# Side-chain replacements in an antibody Fv against a Bradyrhizobium cold shock domain-containing protein

The target, a cold shock domain-containing protein from Bradyrhizobium, had this sequence: MSEPVPSFNNRAPNMYTGKIKMWDSDRGFGFIKRDDGGPDAFAHIKHLSAVFRPESGPTVAFDLVIDERNGRERADAIRLA

The starting Fv was: VH: QVQLQESGPGLVKPSETLSLTCTVSGFSISRADWHWVRQAPGKGLEWLGVIDRAGNTFYNTPFTSRLTISVDTSKNQFSLKLSSVTAADTAVYYCARADGGAFDHWGQGTLVTVSS VL: EIVLTQSPDFQSVTPKEKVTITCRASQSVLKMLHWYQQKPDQSPKLLIKHASDLESGIPSRFSGSGSGTDFTLTINSLEAEDAATYYCQQLLFLPTTFGQGTKLEIK

The two are predicted to dock like this:
Amino acid sequence: MSEPVPSFNNRAPNMYTGKIKMWDSDRGFGFIKRDDGGPDAFAHIKHLSAVFRPESGPTVAFDLVIDERNGRERADAIRLA
Amino acid sequence: QVQLQESGPGLVKPSETLSLTCTVSGFSISRADWHWVRQAPGKGLEWLGVIDRAGNTFYNTPFTSRLTISVDTSKNQFSLKLSSVTAADTAVYYCARADGGAFDHWGQGTLVTVSS
Amino acid sequence: EIVLTQSPDFQSVTPKEKVTITCRASQSVLKMLHWYQQKPDQSPKLLIKHASDLESGIPSRFSGSGSGTDFTLTINSLEAEDAATYYCQQLLFLPTTFGQGTKLEIK
């Protein structure tokens, strides 16, 4: 038996970081090399933060979510770290 | 249910600063990008600027020297300040949430009239 | 800055007919083009996102198509409640921009 523990500090942290290893500006997508060593995360321009427009190299922060089209993981809410 | 509501004075004197607040309920302001859009009477939509979830801003070219957009995460609000207003700034002002670049939630709009 | 040009500016249409509104971008915006409906004295309402994705709660008589520079909003079997002004908007590039609007009236 346990009750939920409300906590000021119980928010989910920013879970993932990585570097954009490739960005195809003509097609609006790229891949992020994850800092945790997991498989590259697919990144689409529609999931970028509004002010950020990527090129390869910058470190980004992102959420990892399930891509509804294929059931695989993709990056969401992508922003400069 | 996500809701946005603009608030602020409906009348502003020329040369003063127009100040509006958008209160967001049902969604954490830190999780999305937030925009201001205005519409002069009888005219089309004019984008003013954005503050994104990382706190970065971008202002439309005509407003870069006069516009400030800010966020107060503790109140779940974001704000617009437009300095040195003239009659040309009379418009309905909307706040909006963006999802993938699309504005999927809008406030009701608030008319601001600039008049002496 | 990306200029979006809508056509027509105004159209008076008969109920139950098919309506087509176009939006042309001055350069490619990929599929990052969105459509809004604005009825008199109301806020804009998102209809179509990413060129062709129907927003939840929007009637299926609305559809969108296109990619790159040429985009189309289609209203199949127009209803009286569809009398409104329609805007396209792109956010591939900042600043985001809107088309000038297309006003539809019902005969």

The modelled site on the target included the stretch from H44 to V51, nearby R53, and A77, R79 and L80 near the C terminus, along with N9, S25 to G28 and D63. Numbering is sequential along each chain, and binder residues are marked VH or VL.

All structures and outcomes were computed, so experiments might tell a different story. Each variant was built from and compared with the reference, the best design up to that point, initially the starting Fv.

## VH D33Q

VH D33Q was predicted to diminish binding. It exchanged a carboxylate in CDR-H1 for a longer, neutral amide. Neither the starting Fv nor this variant could be placed reliably on the target, so no contact explained the loss.

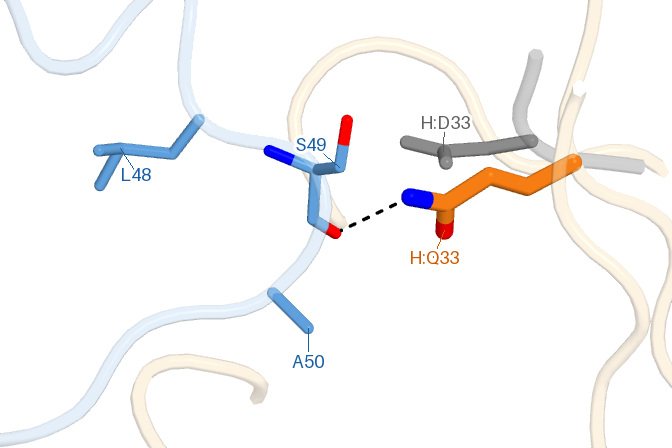
VH D33Q is shown with the old side chain in gray, the new one in orange, and target L48, S49 and A50 in blue. Throughout, dashed lines are the polar contacts of just the one model drawn; the discussion ignores those that don't recur across predictions.

## VL L94Y

The calculation disfavored VL L94Y. A branched aliphatic side chain in CDR-L3 became a larger aromatic one with a hydroxyl, but the binding geometry was too uncertain to show why this mattered.

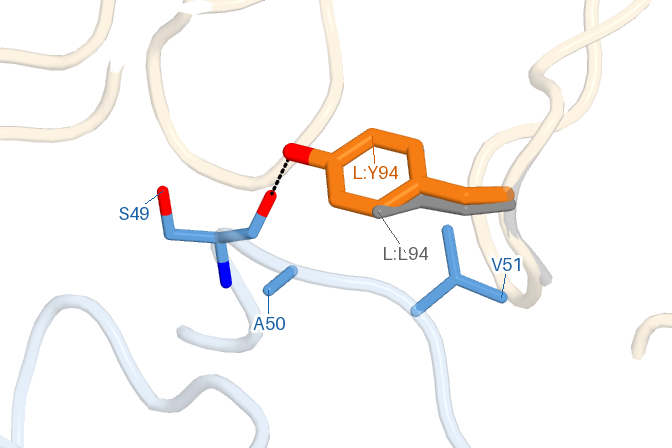
VL L94Y is shown with target S49, A50 and V51, with the old binder laid onto the new pose.

## VL H50G

VL H50G was expected to reduce affinity. Glycine removed an imidazole ring from CDR-L2 and allowed more backbone freedom. Without a dependable model of the complex, either could have been responsible.

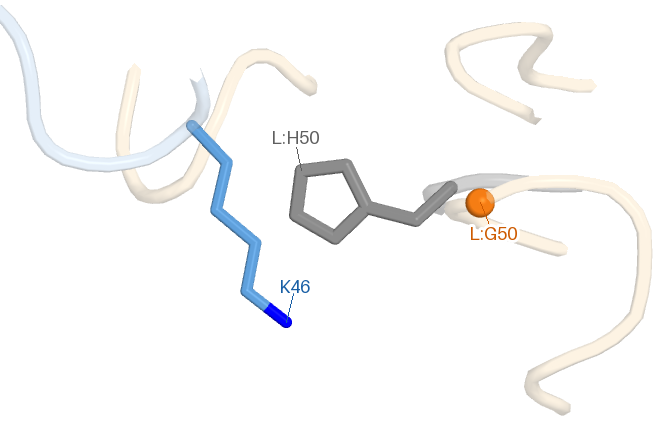
VL H50G is shown with target K46.

## VL L30D

The variant carrying VL L30D was inferior by the score. It put a negative charge in place of a hydrophobic side chain in CDR-L1, whose contacts were unresolved both before and after.

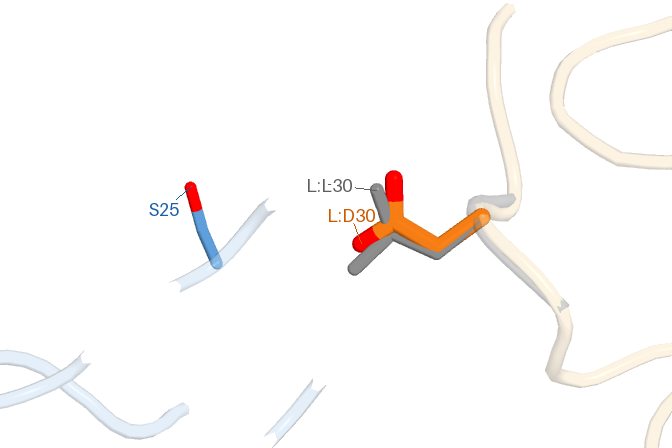
VL L30D is shown with target S25, with the old binder superimposed on the new pose.

## VH T57L

VH T57L left predicted binding about the same. Exchanging a small polar residue in CDR-H2 for leucine did not settle the Fv's placement, and the replacement was not kept.

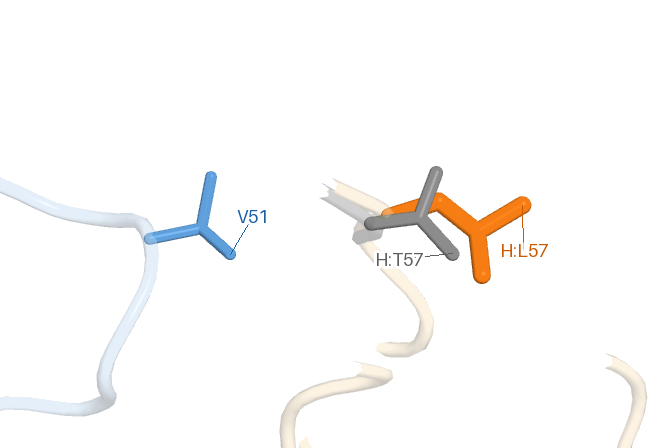
VH T57L is shown with target V51.

## VH R53N + VL L30F

Together, VH R53N + VL L30F were predicted to diminish binding. CDR-H2 lost a positive charge while CDR-L1 gained an aromatic ring. Their effects could not be separated, and there were no trustworthy contacts to interpret.

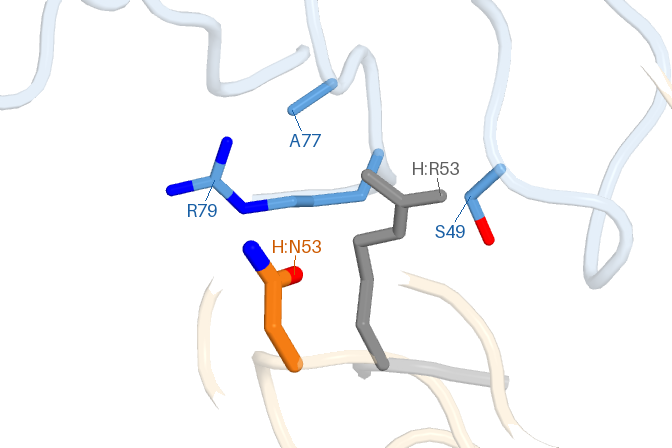
VH R53N is shown with target S49, A77 and R79.

## VL L30S

VL L30S was disfavored by the calculation. Serine, like aspartate earlier, made this CDR-L1 position more polar. The results hinted that leucine's hydrophobic bulk was useful, although the complex remained too ill-defined to show how.

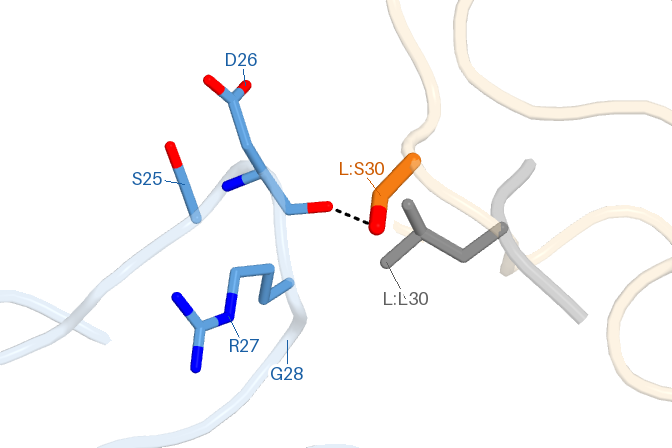
VL L30S is shown with target S25, D26, R27 and G28.

## VH G100Y

With VH G100Y, expected affinity hardly moved. CDR-H3 accepted a large ring in place of glycine, but the Fv's orientation stayed uncertain. The starting Fv remained the reference.

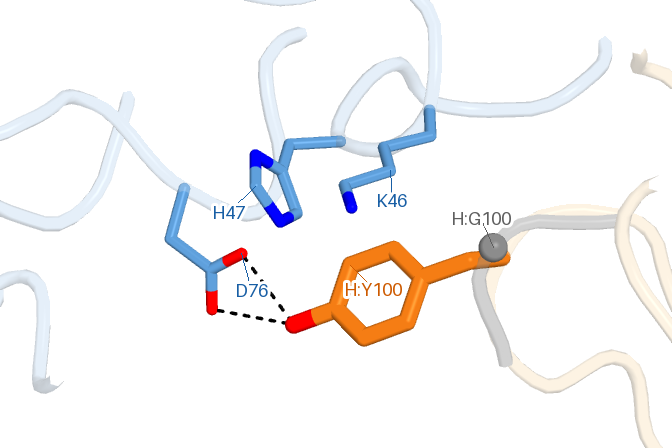
VH G100Y is shown with target K46, H47 and D76.

## VH R53L

VH R53L was predicted to boost binding, and this variant became the reference. The Fv now had a well-defined placement, with the CDR-H2 leucine resting against target A77 and R79. Leucine plausibly suited the alanine methyl group and the aliphatic part of R79 without bringing a like charge. The original arginine's contacts were unknown, so a direct comparison was impossible.

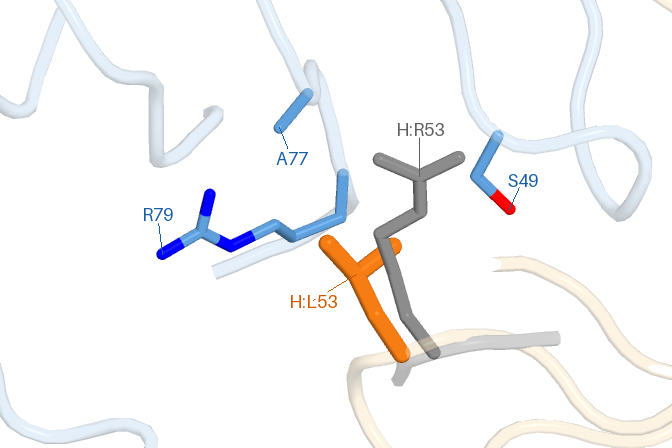
VH R53L is shown with target S49, A77 and R79.

## VH F58I

VH F58I scored about level with the reference and was not retained. In CDR-H2, phenylalanine had only grazed target V51, whereas isoleucine packed against it. However, VL L94 lost its own contact with V51, suggesting that one hydrophobic contact had been traded for another.

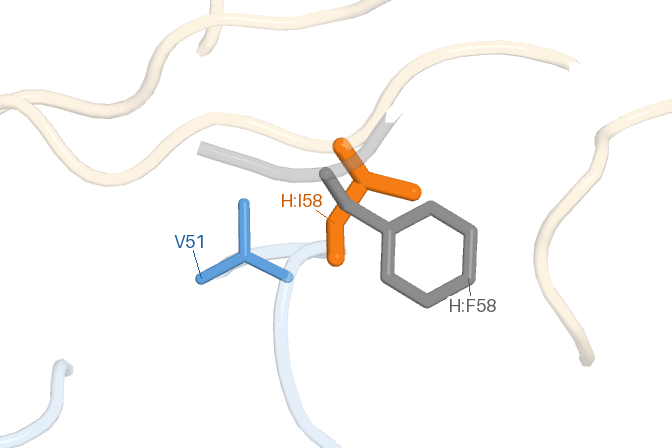
VH F58I is shown with target V51.

## VH G100D

The calculation was largely indifferent to VH G100D, so the reference stood. Glycine had made only glancing contact with target K46, while aspartate lay against target K46 and H47 and hydrogen-bonded to H47. Its charge also came close to that of target D76, and the VL L91 backbone lost a hydrogen bond to target R53. These costs may have offset the gains.

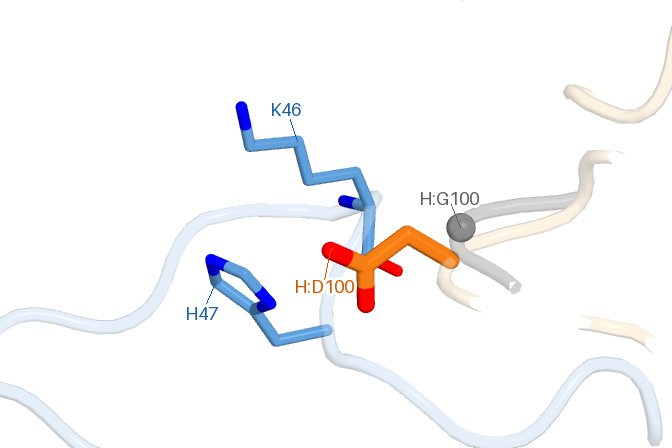
VH G100D is shown with target K46 and H47.

## VH G101R

VH G101R was expected to enhance affinity greatly, and it joined VH R53L in the reference. This CDR-H3 glycine had made no lasting contact with the target. Arginine hydrogen-bonded to the backbone of target I45, L48 and S49 and packed against I45, K46 and A50. A guanidinium group on a long stem can donate hydrogen bonds to several carbonyls at once, which probably explained the fit.

The Fv also shifted on the target. VH D33 came to rest against target S49, while the backbones of VL L91 and L92 gave up hydrogen bonds to target R53.

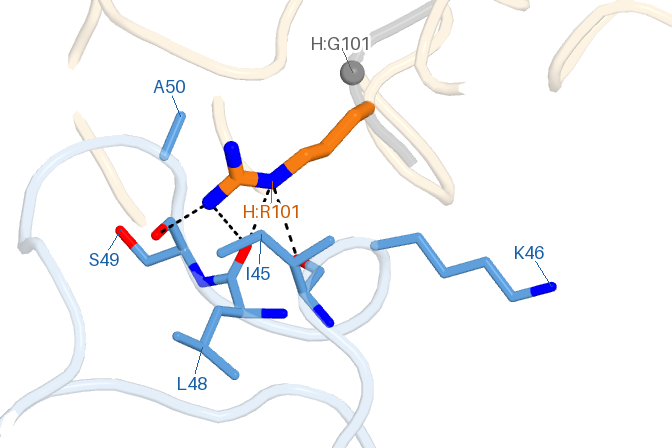
VH G101R is shown with target I45, K46, L48, S49 and A50.

## VH L53R + VH G100E

The pair VH L53R + VH G100E was superior by the score, and both replacements were carried forward. The restored arginine packed against target A77 and R79, as leucine had. Where glycine had merely brushed target K46, glutamate lay against K46 and H47 and hydrogen-bonded to H47. Elsewhere, VH R31 lost a salt bridge with target D63, and VH D33 lost both its packing against target S49 and its hydrogen bond to the target A50 backbone.

Unlike aspartate earlier, the longer glutamate showed no close approach to the charge of target D76, which may have helped. Neither replacement was tested alone in this reference, however, so the gain belonged to the pair.

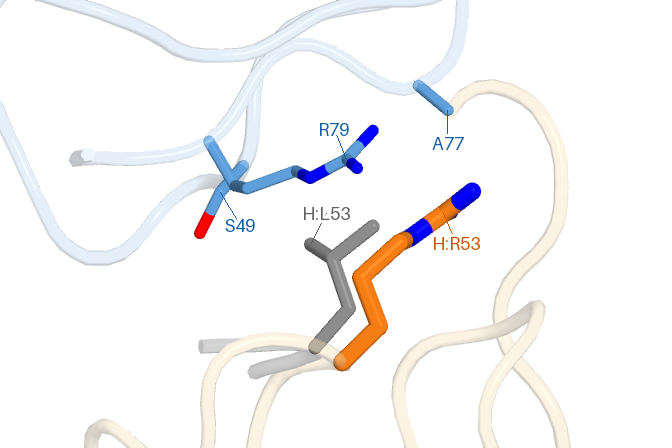
VH L53R is shown with target S49, A77 and R79.

## VH R101L

VH R101L was predicted to diminish binding sharply. Leucine still touched target K46 and A50, but its hydrocarbon side chain could not reproduce arginine's hydrogen bonds to the target backbone. VL L92 picked up a contact with target I45, apparently far too little to compensate.

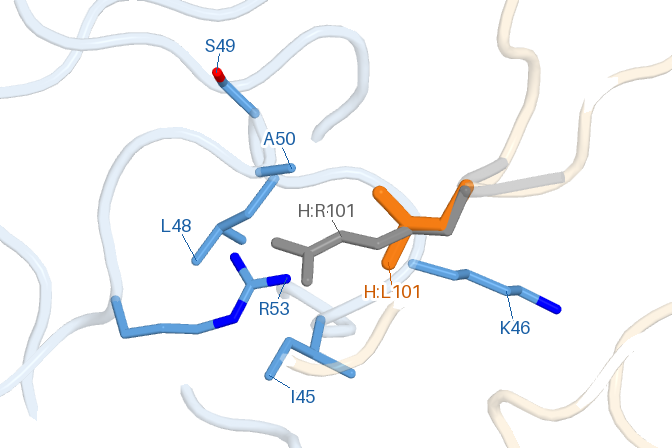
VH R101L is shown with target I45, K46, L48, S49, A50 and R53.

## VH R101W

The calculation strongly disfavored VH R101W. Tryptophan kept a hydrogen bond to the target L48 backbone and packed against L48 and A50, but the bonds to target I45 and S49 disappeared. VL L92 and L94 gained contacts with target I45 and R53, respectively, while VH A54 parted from target R79. Bulk with only an indole donor seemed a poor substitute for arginine, which stayed in the reference.

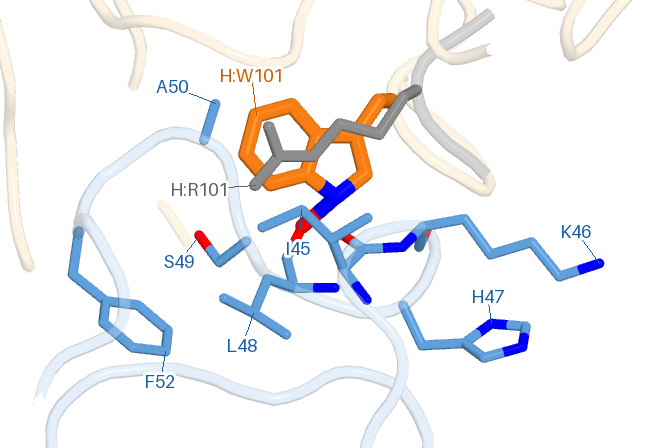
VH R101W is shown with target I45, K46, H47, L48, S49, A50 and F52.

## VH D52A

VH D52A made little difference to expected affinity and was not adopted. The CDR-H2 aspartate had hydrogen-bonded to target S49 and packed against S49 and V51, whereas alanine kept only the V51 contact. VH D33 took over hydrogen bonding to S49 and VL L91 met target A50, which may have cushioned the change.

There were also apparent costs. VH R53 left target A77 and approached the like charge of target R79, while VH A54 and E100 lost their packing against target R79 and K46, respectively.

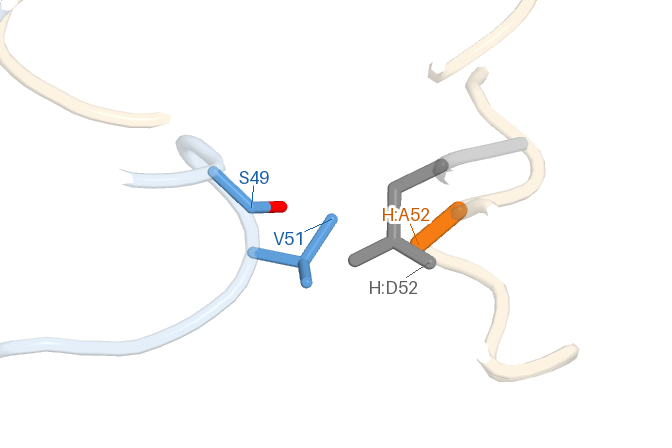
VH D52A is shown with target S49 and V51.

## The final design: VH G100E + VH G101R

The best design was far superior to the starting Fv by the score, and its interface was modelled with confidence. Because VH position 53 had returned to arginine, it differed from the start only by VH G100E + VH G101R.

Its sequence was: VH: QVQLQESGPGLVKPSETLSLTCTVSGFSISRADWHWVRQAPGKGLEWLGVIDRAGNTFYNTPFTSRLTISVDTSKNQFSLKLSSVTAADTAVYYCARADERAFDHWGQGTLVTVSS VL: EIVLTQSPDFQSVTPKEKVTITCRASQSVLKMLHWYQQKPDQSPKLLIKHASDLESGIPSRFSGSGSGTDFTLTINSLEAEDAATYYCQQLLFLPTTFGQGTKLEIK

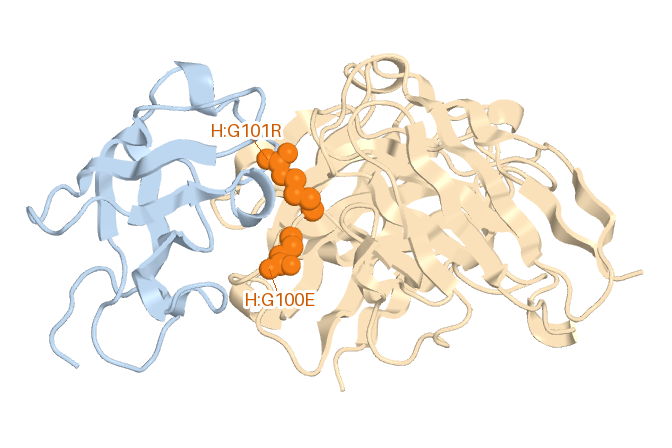
The whole final complex is shown with the target in pale blue, the binder in pale orange, and the side chains of VH E100 and R101 as orange spheres.

## What this target wants from a binder

Above all, the predictions favored arginine at VH 101, where a long hydrogen-bond donor could reach the backbone of target I45, L48 and S49. Beside it, they favored glutamate at VH 100 against target K46 and H47, although that evidence came from a paired replacement. At VH 53, either leucine or arginine could supply packing against target A77 and R79.

The rest of the modelled interface relied mostly on packing: VH A54 on target R79, VH N56 on target V51, VL M32 on target I45 and K46, VL F93 on target R53, and VL L94 on target A50 and V51. VH D52 hydrogen-bonded to target S49, but alanine was tolerated there.

The calculations argued against glutamine at VH 33, tyrosine at VL 94, glycine at VL 50 and small polar residues at VL 30, though these were tested only while the binding geometry was uncertain. Their strongest warning concerned VH 101, where glycine, leucine and tryptophan all fell far short of arginine.